How does a small protein grip a surface where greasy side chains lie among histidines, arginines and glutamates? This site on an actinomycete thymidylate kinase combines helix faces with the edge of a beta sheet, so a binder has to cover nonpolar patches while accommodating charges and exposed backbone.

Target sequence: MKNPEQTTATAPPAATAGRHHGPRAQALELRVLVDGVDMAGKSTLVRALVTELEARGVPAVRHRGMLAGLHPLQPLLRQLSSARQPDSWWTTTAYVVGGFLLDGLLVRLLPPRPRGRVIVQDGYGDRTVAFGMAGGPYLAAALALRWPRAFARFDLAVFLHASHEARAARLGQGRDHIDVRDERTVRDTAFTERFHAFHLHGMGRRHDRLVVLDSSLRSPADMAREIADLLLAEHTPSGRCPGSSSSTTATRRSEK

Starting minibinder: MPPRLFEVIKDDSPDAGYQNILIMPDPDPDDDDDDDRPSLIIYFIDLDTYDVDVVRVPVDAADGDVVFRTPGGERTVSAEVLRRAADQYRRYY

Computed backbone of the complex, before any changes:
């Protein structure tokens, strides 16, 4: 039983029944995953989304890597070669099991930091699983694909893609950390089709909603506005209590 | 106002066995034809073998159930699913 932590001594006028409202911490701790094809502009969109949420008065933070507030294997995993995109059975196993599976278990006890903010995640384990399926399939990736609930879940997942021409142009700009697998997804159509299929499949089974955006057609600011609109509309009570209208009406009439 | 987003369409009904069908917009419409038609990408995933088949269908051709011939066999996508995808595509674009 939750305690009735009502603020009887400071009974402010209520927007809700008897001002039973604490802060809506859960509504402010939404998690958005931004992922997608290589060279599609993921990090740019993540930054644009944080900016848009902050402009709306919603605290937000960019996040990468493991979600748990403390993940004991993350430093070791960062030292592995090909750590960004696994290309072997052993790197796939290390990141799927020691990284993202463990993270899904730990995040329940060690929530992401800082608290009270929307987490805008720049990539997560779905990509690792998809590379393991397309490059293999490797056993750890296949098992992870079949057991999506073992990993951490996001409230909204965004798959960002772009035309092959736009991605090839970005690759040709000589970015500092061009991973060999990033280059492969631009130049190897058969691998790319398998990778996208498994990436979309895993994201769609693991997270509440999966939407697709095309960075070739829309600016990062425009895409960020659409994502923010969708995210916040689902967490804004538009009608009141669905089954008790009289109580809600009385509460609302006490507002200025 | 509905958001201008494409939500990935999934069809993994129990009657389809272990197949998974995913539909998304095609970012690379075929420019070889004089008819630069907007297209959808359909992924067929066999969850037992992990084989993937990929087809592309014009957005305006989704008038009824469509049967695709793929290396993995005949694949059918219902008119309702395709119409839903086309409607989302038109809102996005």
């Amino acid at each position: 039983m939750k305690n009735p932590e009502q603020t009887t001594a400071t009974a402010p006028p209520a927007a809700t029944a008897g001002r039973h409202h604490g802060p809506r911490a859960q509504a402010l701790e939404l998690r958005v995953l931004v992922d997608g094809v290589d060279m599609a502009g993921k990090s740019t969109l993540v930054r644009a989304l944080v900016t848009e949420l902050e402009a709306r008065g919603v605290p937000a933070v960019r996040h990468r890597g493991m979600l748990a507030g403390l993940h004991p294997l993350q430093p070791l995993l960062r030292q592995l070669s090909s750590a960004r995109q696994p290309d072997s059975w052993w790197t796939t196993t290390a990141y799927v099991v020691g990284g993202f599976l463990l993270d899904g278990l730990l995040v329940r006890l060690l929530p992401p930091r800082p608290r009270g903010r929307v987490i805008v995640q720049d990539g997560y384990g779905d990509r690792t699983v998809a590379f393991g399926m397309a490059g293999g399939p490797y056993l750890a990736a296949a098992l992870a694909l079949r057991w999506p609930r073992a990993f951490a879940r996001f409230d909204l997942a965004v798959f960002l893609h772009a035309s092959h021409e736009a991605r090839a142009a970005r690759l040709g700009q000589g970015r500092d950390h061009i991973d060999v697998r990033d280059e492969r997804t631009v130049r190897d159509t058969a691998f790319t089709e398998r990778f996208h299929a498994f990436h979309l499949h895993g994201m769609g089974r693991r997270h509440d909603r999966l939407v697709v955006l095309d960075s070739s057609l829309r600016s990062p600011a425009d895409m960020a506005r659409e994502i923010a609109d969708l995210l916040l509309a689902e967490h804004t009570p538009s009608g009141r209590c669905p089954g008790s209208s009289s109580s809600t009406t009385a509460t609302r009439r006490s507002e200025k | 106002m509905p958001p201008r987003l494409f939500e990935v369409i999934k069809d993994d009904s129990p009657d389809a066995g272990y197949q998974n069908i995913l539909i998304m917009p095609d970012p690379d419409p075929d420019d070889d034809d004089d008819d630069d038609r907007p297209s959808l990408i359909i992924y067929f995933i066999d969850l037992d073998t992990y084989d993937v088949d990929v087809v592309r269908v014009p957005v305006d051709a989704a008038d009824g159930d469509v049967v695709f011939r793929t290396p993995g066999g005949e694949r059918t996508v219902s008119a309702e699913v395709l119409r839903r995808a086309a409607d989302q595509y038109r809102r996005y674009y």

Every structure here is computed rather than measured, as is every rise, fall or lack of change in binding. Each mutant is built on and compared with the reference, the best design so far. Residues numbered up to 93 are the binder's, and all higher numbers are the target's.

## Positions 20 and 93

With Asn20Ser and Tyr93Arg, computed binding goes up. The smaller serine keeps the second strand's hydrogen bond to target His201, and the terminal arginine rests against Leu217 as tyrosine did. New contacts appear elsewhere, including binder Ile45 against target Phe198, so the sheet may be settling closer. Neither substitution can be credited alone, and both enter the reference.

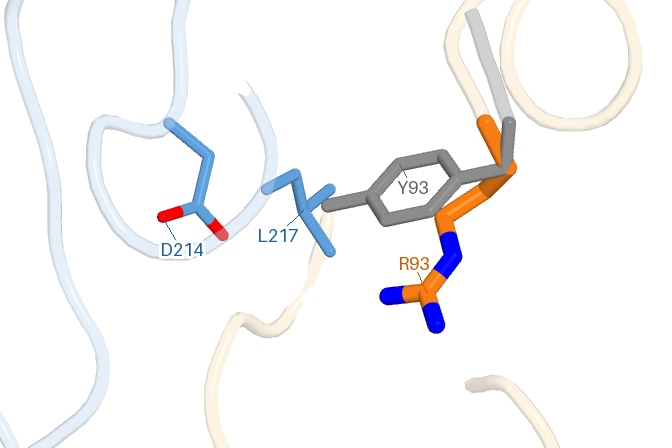
Tyr93Arg beside target Asp214 and Leu217, with the old side chain gray, the new one orange and target residues blue. These views use one predicted model apiece and draw its polar contacts as dashes; the text goes by what most predictions agree on, which may be fewer bonds.

## Positions 12, 18 and 50

Asp12Phe, Tyr18Ala and Tyr50Ala make the modelled interaction stronger. On the first strand, position 12 trades a salt bridge with target Arg205 for packing against His201, Gly204 and Arg205, a plausible bed for a flat ring. Loop position 18 stays peripheral. Ala50 gives up tyrosine's contacts with Met133, Ala142 and Phe198, but meets Pro137 and keeps its backbone hydrogen bond to Arg194.

The backbone of binder Ala16 also gains a hydrogen bond to Arg205, and Leu47 now packs against Leu145 and Arg146. All three substitutions carry forward.

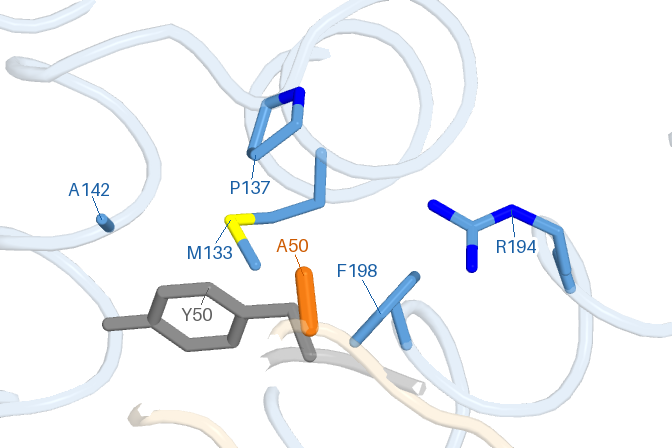
Tyr50Ala among target Met133, Pro137, Ala142, Arg194 and Phe198.

## Positions 16, 25 and 47

Ala16Met, Pro25Ala and Leu47Val send computed binding sharply down. Met16 preserves the backbone bond to target Arg205, but Ala25 loses proline's contact with Val212, and the shorter Val47 no longer reaches Arg146 or Phe198. Thinner packing in two places is the likely cost. The reference stays.

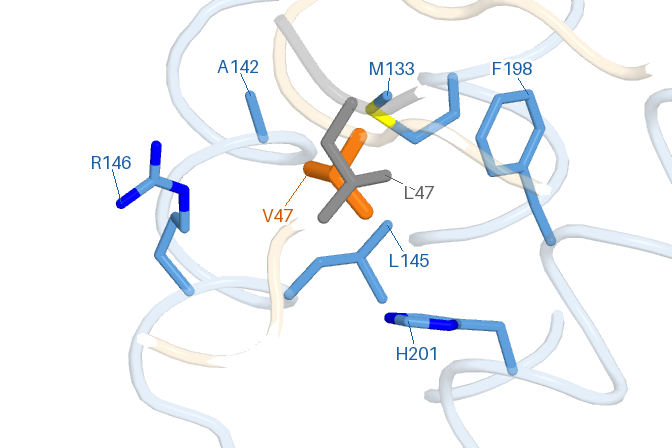
Leu47Val near target Leu145, Arg146, Phe198 and His201.

## Positions 5 and 6

After Leu5Ile and Phe6Lys, the modelled interaction gets much weaker. In the reference, Leu5 nestles among target Val211, Leu213, Glu226 and Leu230, while Phe6 pairs backbone to backbone with Val212. Ile5 contacts only Val212, and Lys6 loses the pairing. The N-terminal segment seems to fit the sheet edge poorly, and both substitutions are dropped.

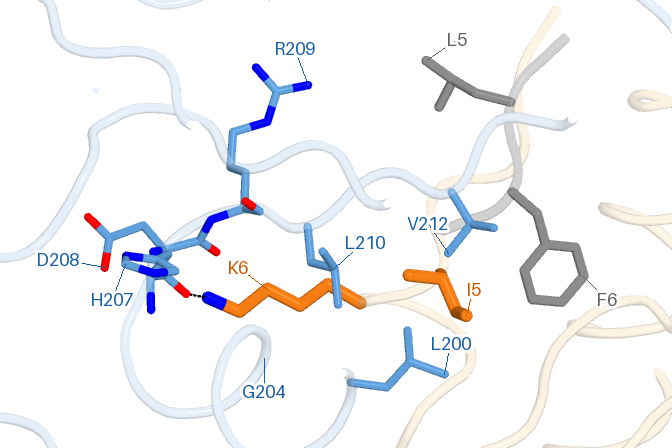
Leu5Ile and Phe6Lys near target Leu210 and Val212, with the old binder overlaid on the new pose.

## Positions 10, 24 and 45

This mutant combines Lys10Tyr, Met24Tyr and Ile45Trp, and computed binding drops steeply. Position 10 switches its hydrogen bond from the target backbone at Gly204 to Asp208. Tyr24 loses His161 and Val212, while Trp45 leaves Ala197 and reaches Leu145 and Arg205. The whole binder shifts, suggesting that the rings together are too bulky. None is kept.

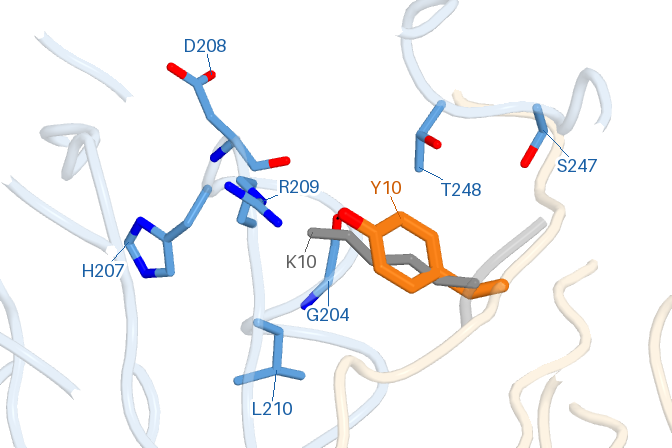
Lys10Tyr near target Gly204 and Asp208, with the old binder overlaid on the new pose.

## Positions 12, 14 and 33

Phe12Asp, Pro14Leu and Asp33Ser weaken the modelled interaction. Loop positions 14 and 33 have no lasting target contact before or after. Asp12 gives up the ring's packing without recovering its original salt bridge to target Arg205, which makes it the likeliest cause. The reference is unchanged.

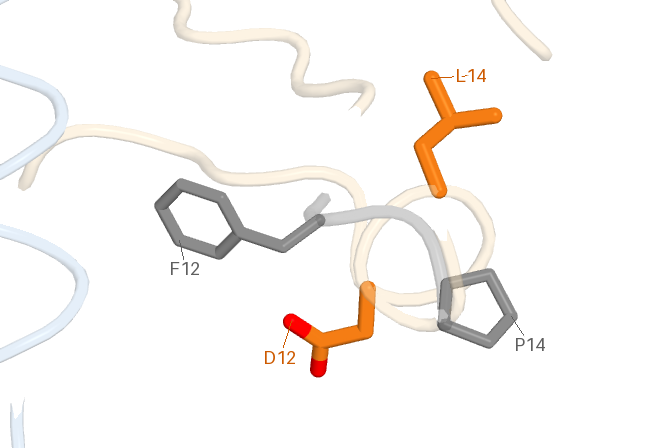
Phe12Asp and Pro14Leu, with the old binder overlaid on the new pose and no target residue close enough to draw.

## Positions 7, 20 and 45

With Glu7Tyr, Ser20Leu and Ile45Tyr, computed binding falls a long way. The mutant cannot be placed reliably on the target, so its contacts are unknown. It removes the side chains that form a salt bridge with Arg209 and a hydrogen bond with His201, and may crowd the helix beneath Ile45. It is set aside.

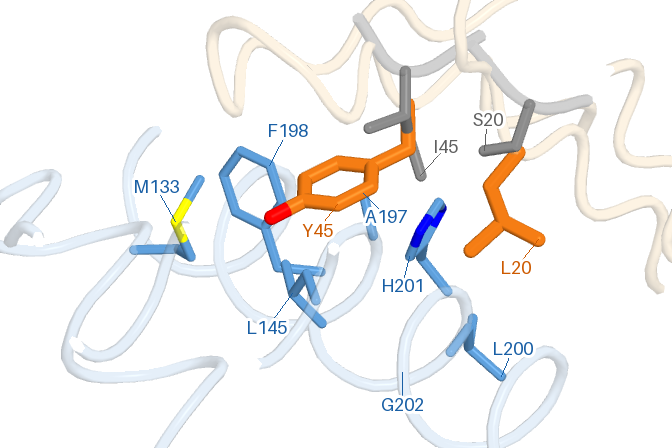
Ile45Tyr and Ser20Leu superimposed on the reference pose, near target Ala197, Phe198 and His201.

## Positions 7 and 10

Glu7Asn and Lys10Glu bring computed binding down. Neutral Asn7 holds target Arg209 by a hydrogen bond in place of a salt bridge. Glu10 cannot donate lysine's hydrogen bond to the Gly204 backbone and only grazes the surface. These losses apparently outweigh a new salt bridge from binder Arg4 to Asp222, and the reference stands.

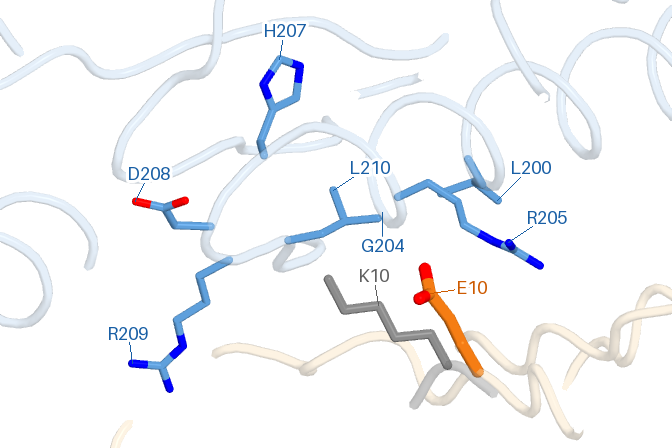
Lys10Glu near target Gly204, Arg205 and Asp208.

## Positions 7, 12 and 93

Given Glu7Asp, Phe12Ile and Arg93Lys, the modelled interaction gets weaker. Asp7 still pairs with target Arg209, and Lys93 still lies against Leu217. Ile12, however, misses Gly204, and binder Ala16 and Tyr92 lose backbone hydrogen bonds. Preserving charge and greasiness seems insufficient when shapes change, and the mutant is not kept.

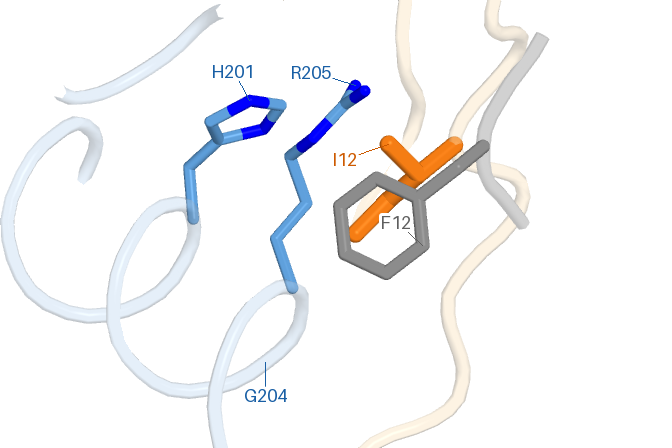
Phe12Ile beside target His201, Gly204 and Arg205.

## Positions 7, 12 and 47

Glu7Tyr, Phe12Leu and Leu47Glu leave the modelled interaction far weaker. Tyr7 reaches target Leu230 but forfeits the Arg209 salt bridge, and Leu12 has no stable contact. Glu47 pairs with Arg205 while abandoning Leu145, Arg146 and Phe198. The new ion pair probably cannot repay so much lost packing. Nothing carries forward.

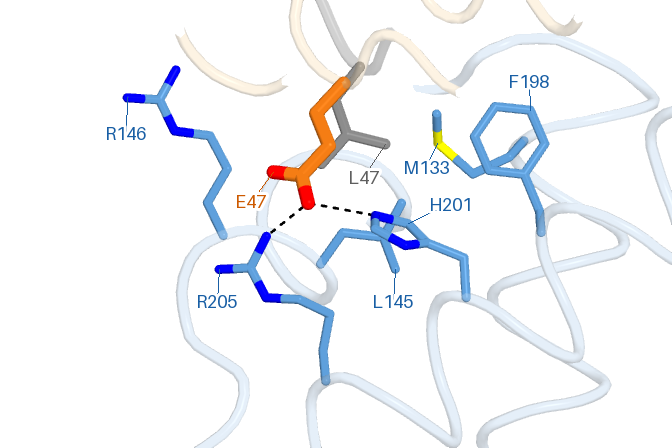
Leu47Glu among target Leu145, Arg146, Phe198, His201 and Arg205.

## Positions 28 and 51

With Asp28Asn and Asp51Tyr, computed binding stays about level. In its loop, Asn28 reproduces aspartate's contacts with target Ser163 and His164, including the hydrogen bond, so the charge looks dispensable. Position 51 goes from brushing Arg194 to no persistent contact. The reference is retained.

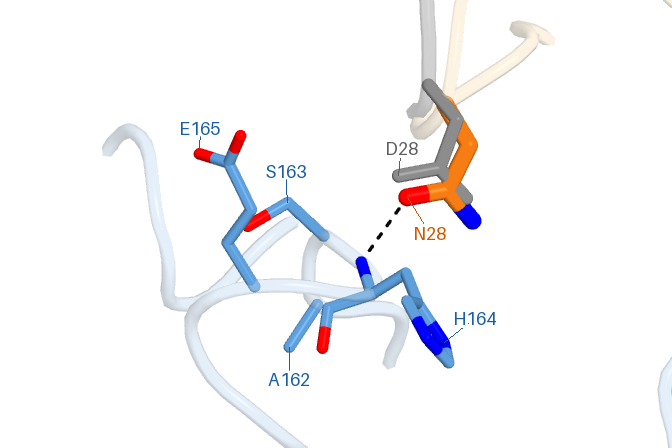
Asp28Asn beside target Ala162, Ser163, His164 and Glu165.

## Positions 24 and 48

Met24Gln and Asp48Tyr leave the modelled interaction essentially unchanged. Gln24 loses target Val212 but still lies against His161 and Leu200, adding a hydrogen bond to the histidine. Tyr48 surrenders a salt bridge to Arg146, which finds the backbone of binder Asp15 instead. Gains and losses may cancel, and neither substitution is adopted.

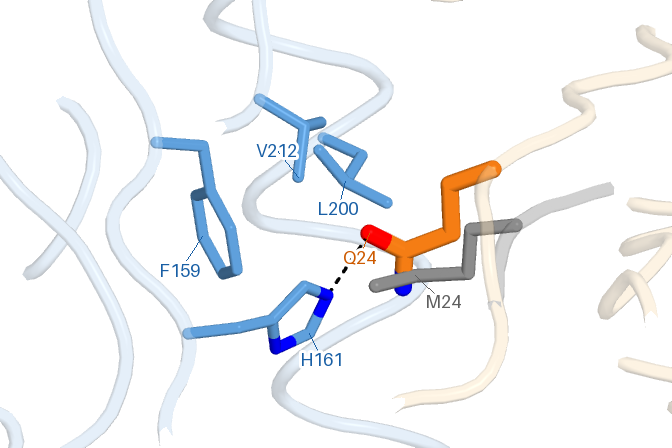
Met24Gln among target Phe159, His161, Leu200 and Val212.

## Positions 25 and 56

Pro25Asp and Arg56Pro lower computed binding greatly. No trustworthy pose emerges, leaving only the old contacts as clues. Aspartate puts a charge where proline touched nonpolar target Val212. Proline at 56 removes the salt bridge to Glu193 and, lacking a backbone NH, may disturb the fourth strand. Both are discarded.

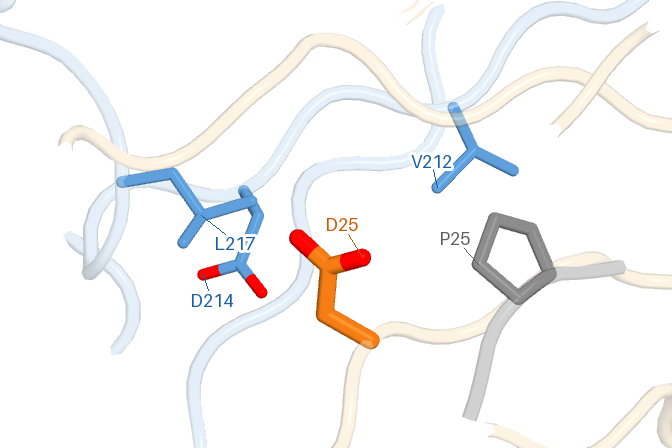
Pro25Asp superimposed on the reference pose, near target Val212, Asp214 and Leu217.

## Positions 7 and 45

For Glu7Pro with Ile45Glu, the modelled interaction is much weaker. Pro7 loses the Arg209 salt bridge and only skims the target strand. Glu45 leaves Ala197 and bonds with His201 and Arg205, while the binder shifts and its Leu47 comes off Phe198 and His201. The new polar contacts seem a poor exchange, and the reference holds.

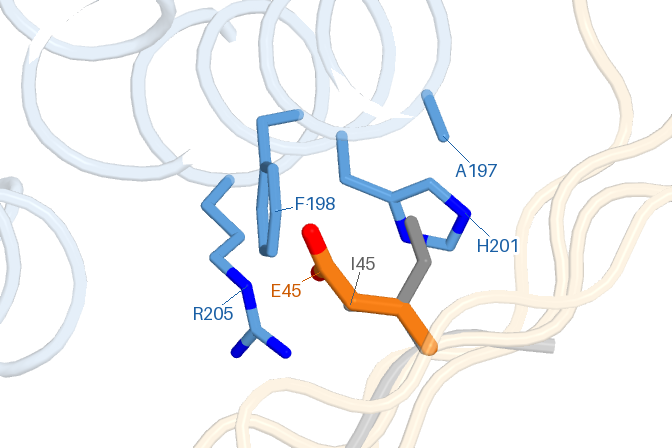
Ile45Glu near target Ala197, Phe198, His201 and Arg205.

## Positions 45 and 56

With Ile45Phe and Arg56Lys, computed binding goes down. Phe45 keeps target Ala197 and His201 but loses Phe198, and Lys56, though still positive, does not maintain the salt bridge to Glu193. Either the ring's shape or lysine's shorter reach could be responsible. Neither is kept.

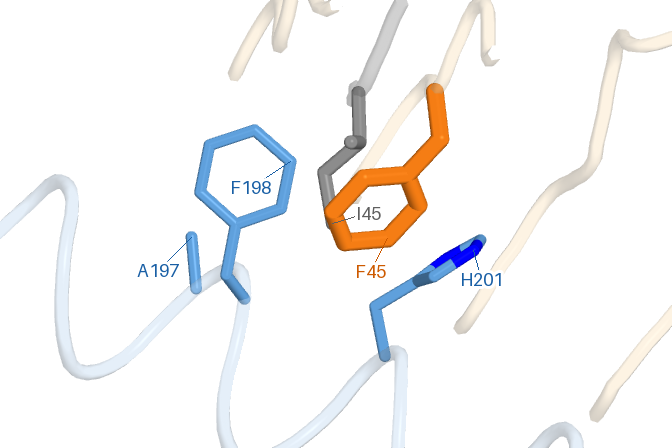
Ile45Phe against target Ala197, Phe198 and His201.

## What this target wants

The best design carries Asp12Phe, Tyr18Ala, Asn20Ser, Tyr50Ala and Tyr93Arg. Its predicted binding is far stronger than the starting design's, and its interface is modelled with confidence.

Final sequence: MPPRLFEVIKDFSPDAGAQSILIMPDPDPDDDDDDDRPSLIIYFIDLDTADVDVVRVPVDAADGDVVFRTPGGERTVSAEVLRRAADQYRRYR

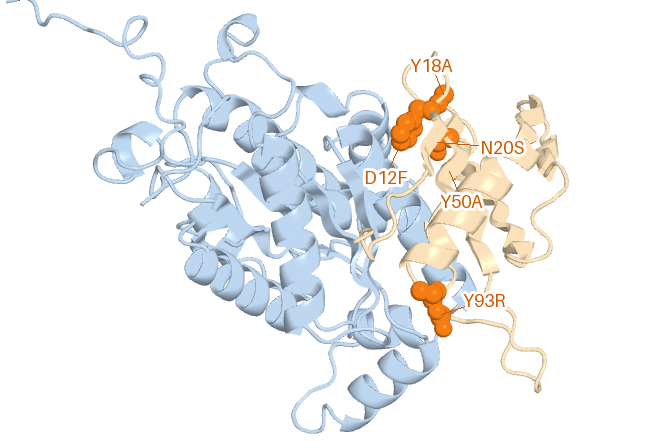
The final complex, with the target pale blue, the binder pale orange and side chains that differ from the start as orange spheres.

Along the target's sheet edge, the predictions favor leucine at binder position 5, backbone pairing at 6 and 8, glutamate at 7 facing Arg209, and proline at 25 against Val212. Over the target helix from Ala197 to Arg205, they favor well-fitted nonpolar side chains: Phe12, Ile45 and Leu47. Around these, Lys10 and Ser20 supply hydrogen bonds, Arg56 a salt bridge, and Ala16 a backbone bond to Arg205 that many poorer mutants lose.

There is some latitude, since alanine suffices at 50, glutamine is tolerated at 24, and the acids at 28, 48 and 51 appear replaceable. The predictions disfavor aromatic bulk at 45, acids at 25, 45 or 47, and proline at 7 or 56. Because every mutant combines substitutions, these preferences are inferences, but together they favor preserving backbone pairing and close packing over trading either for a new salt bridge.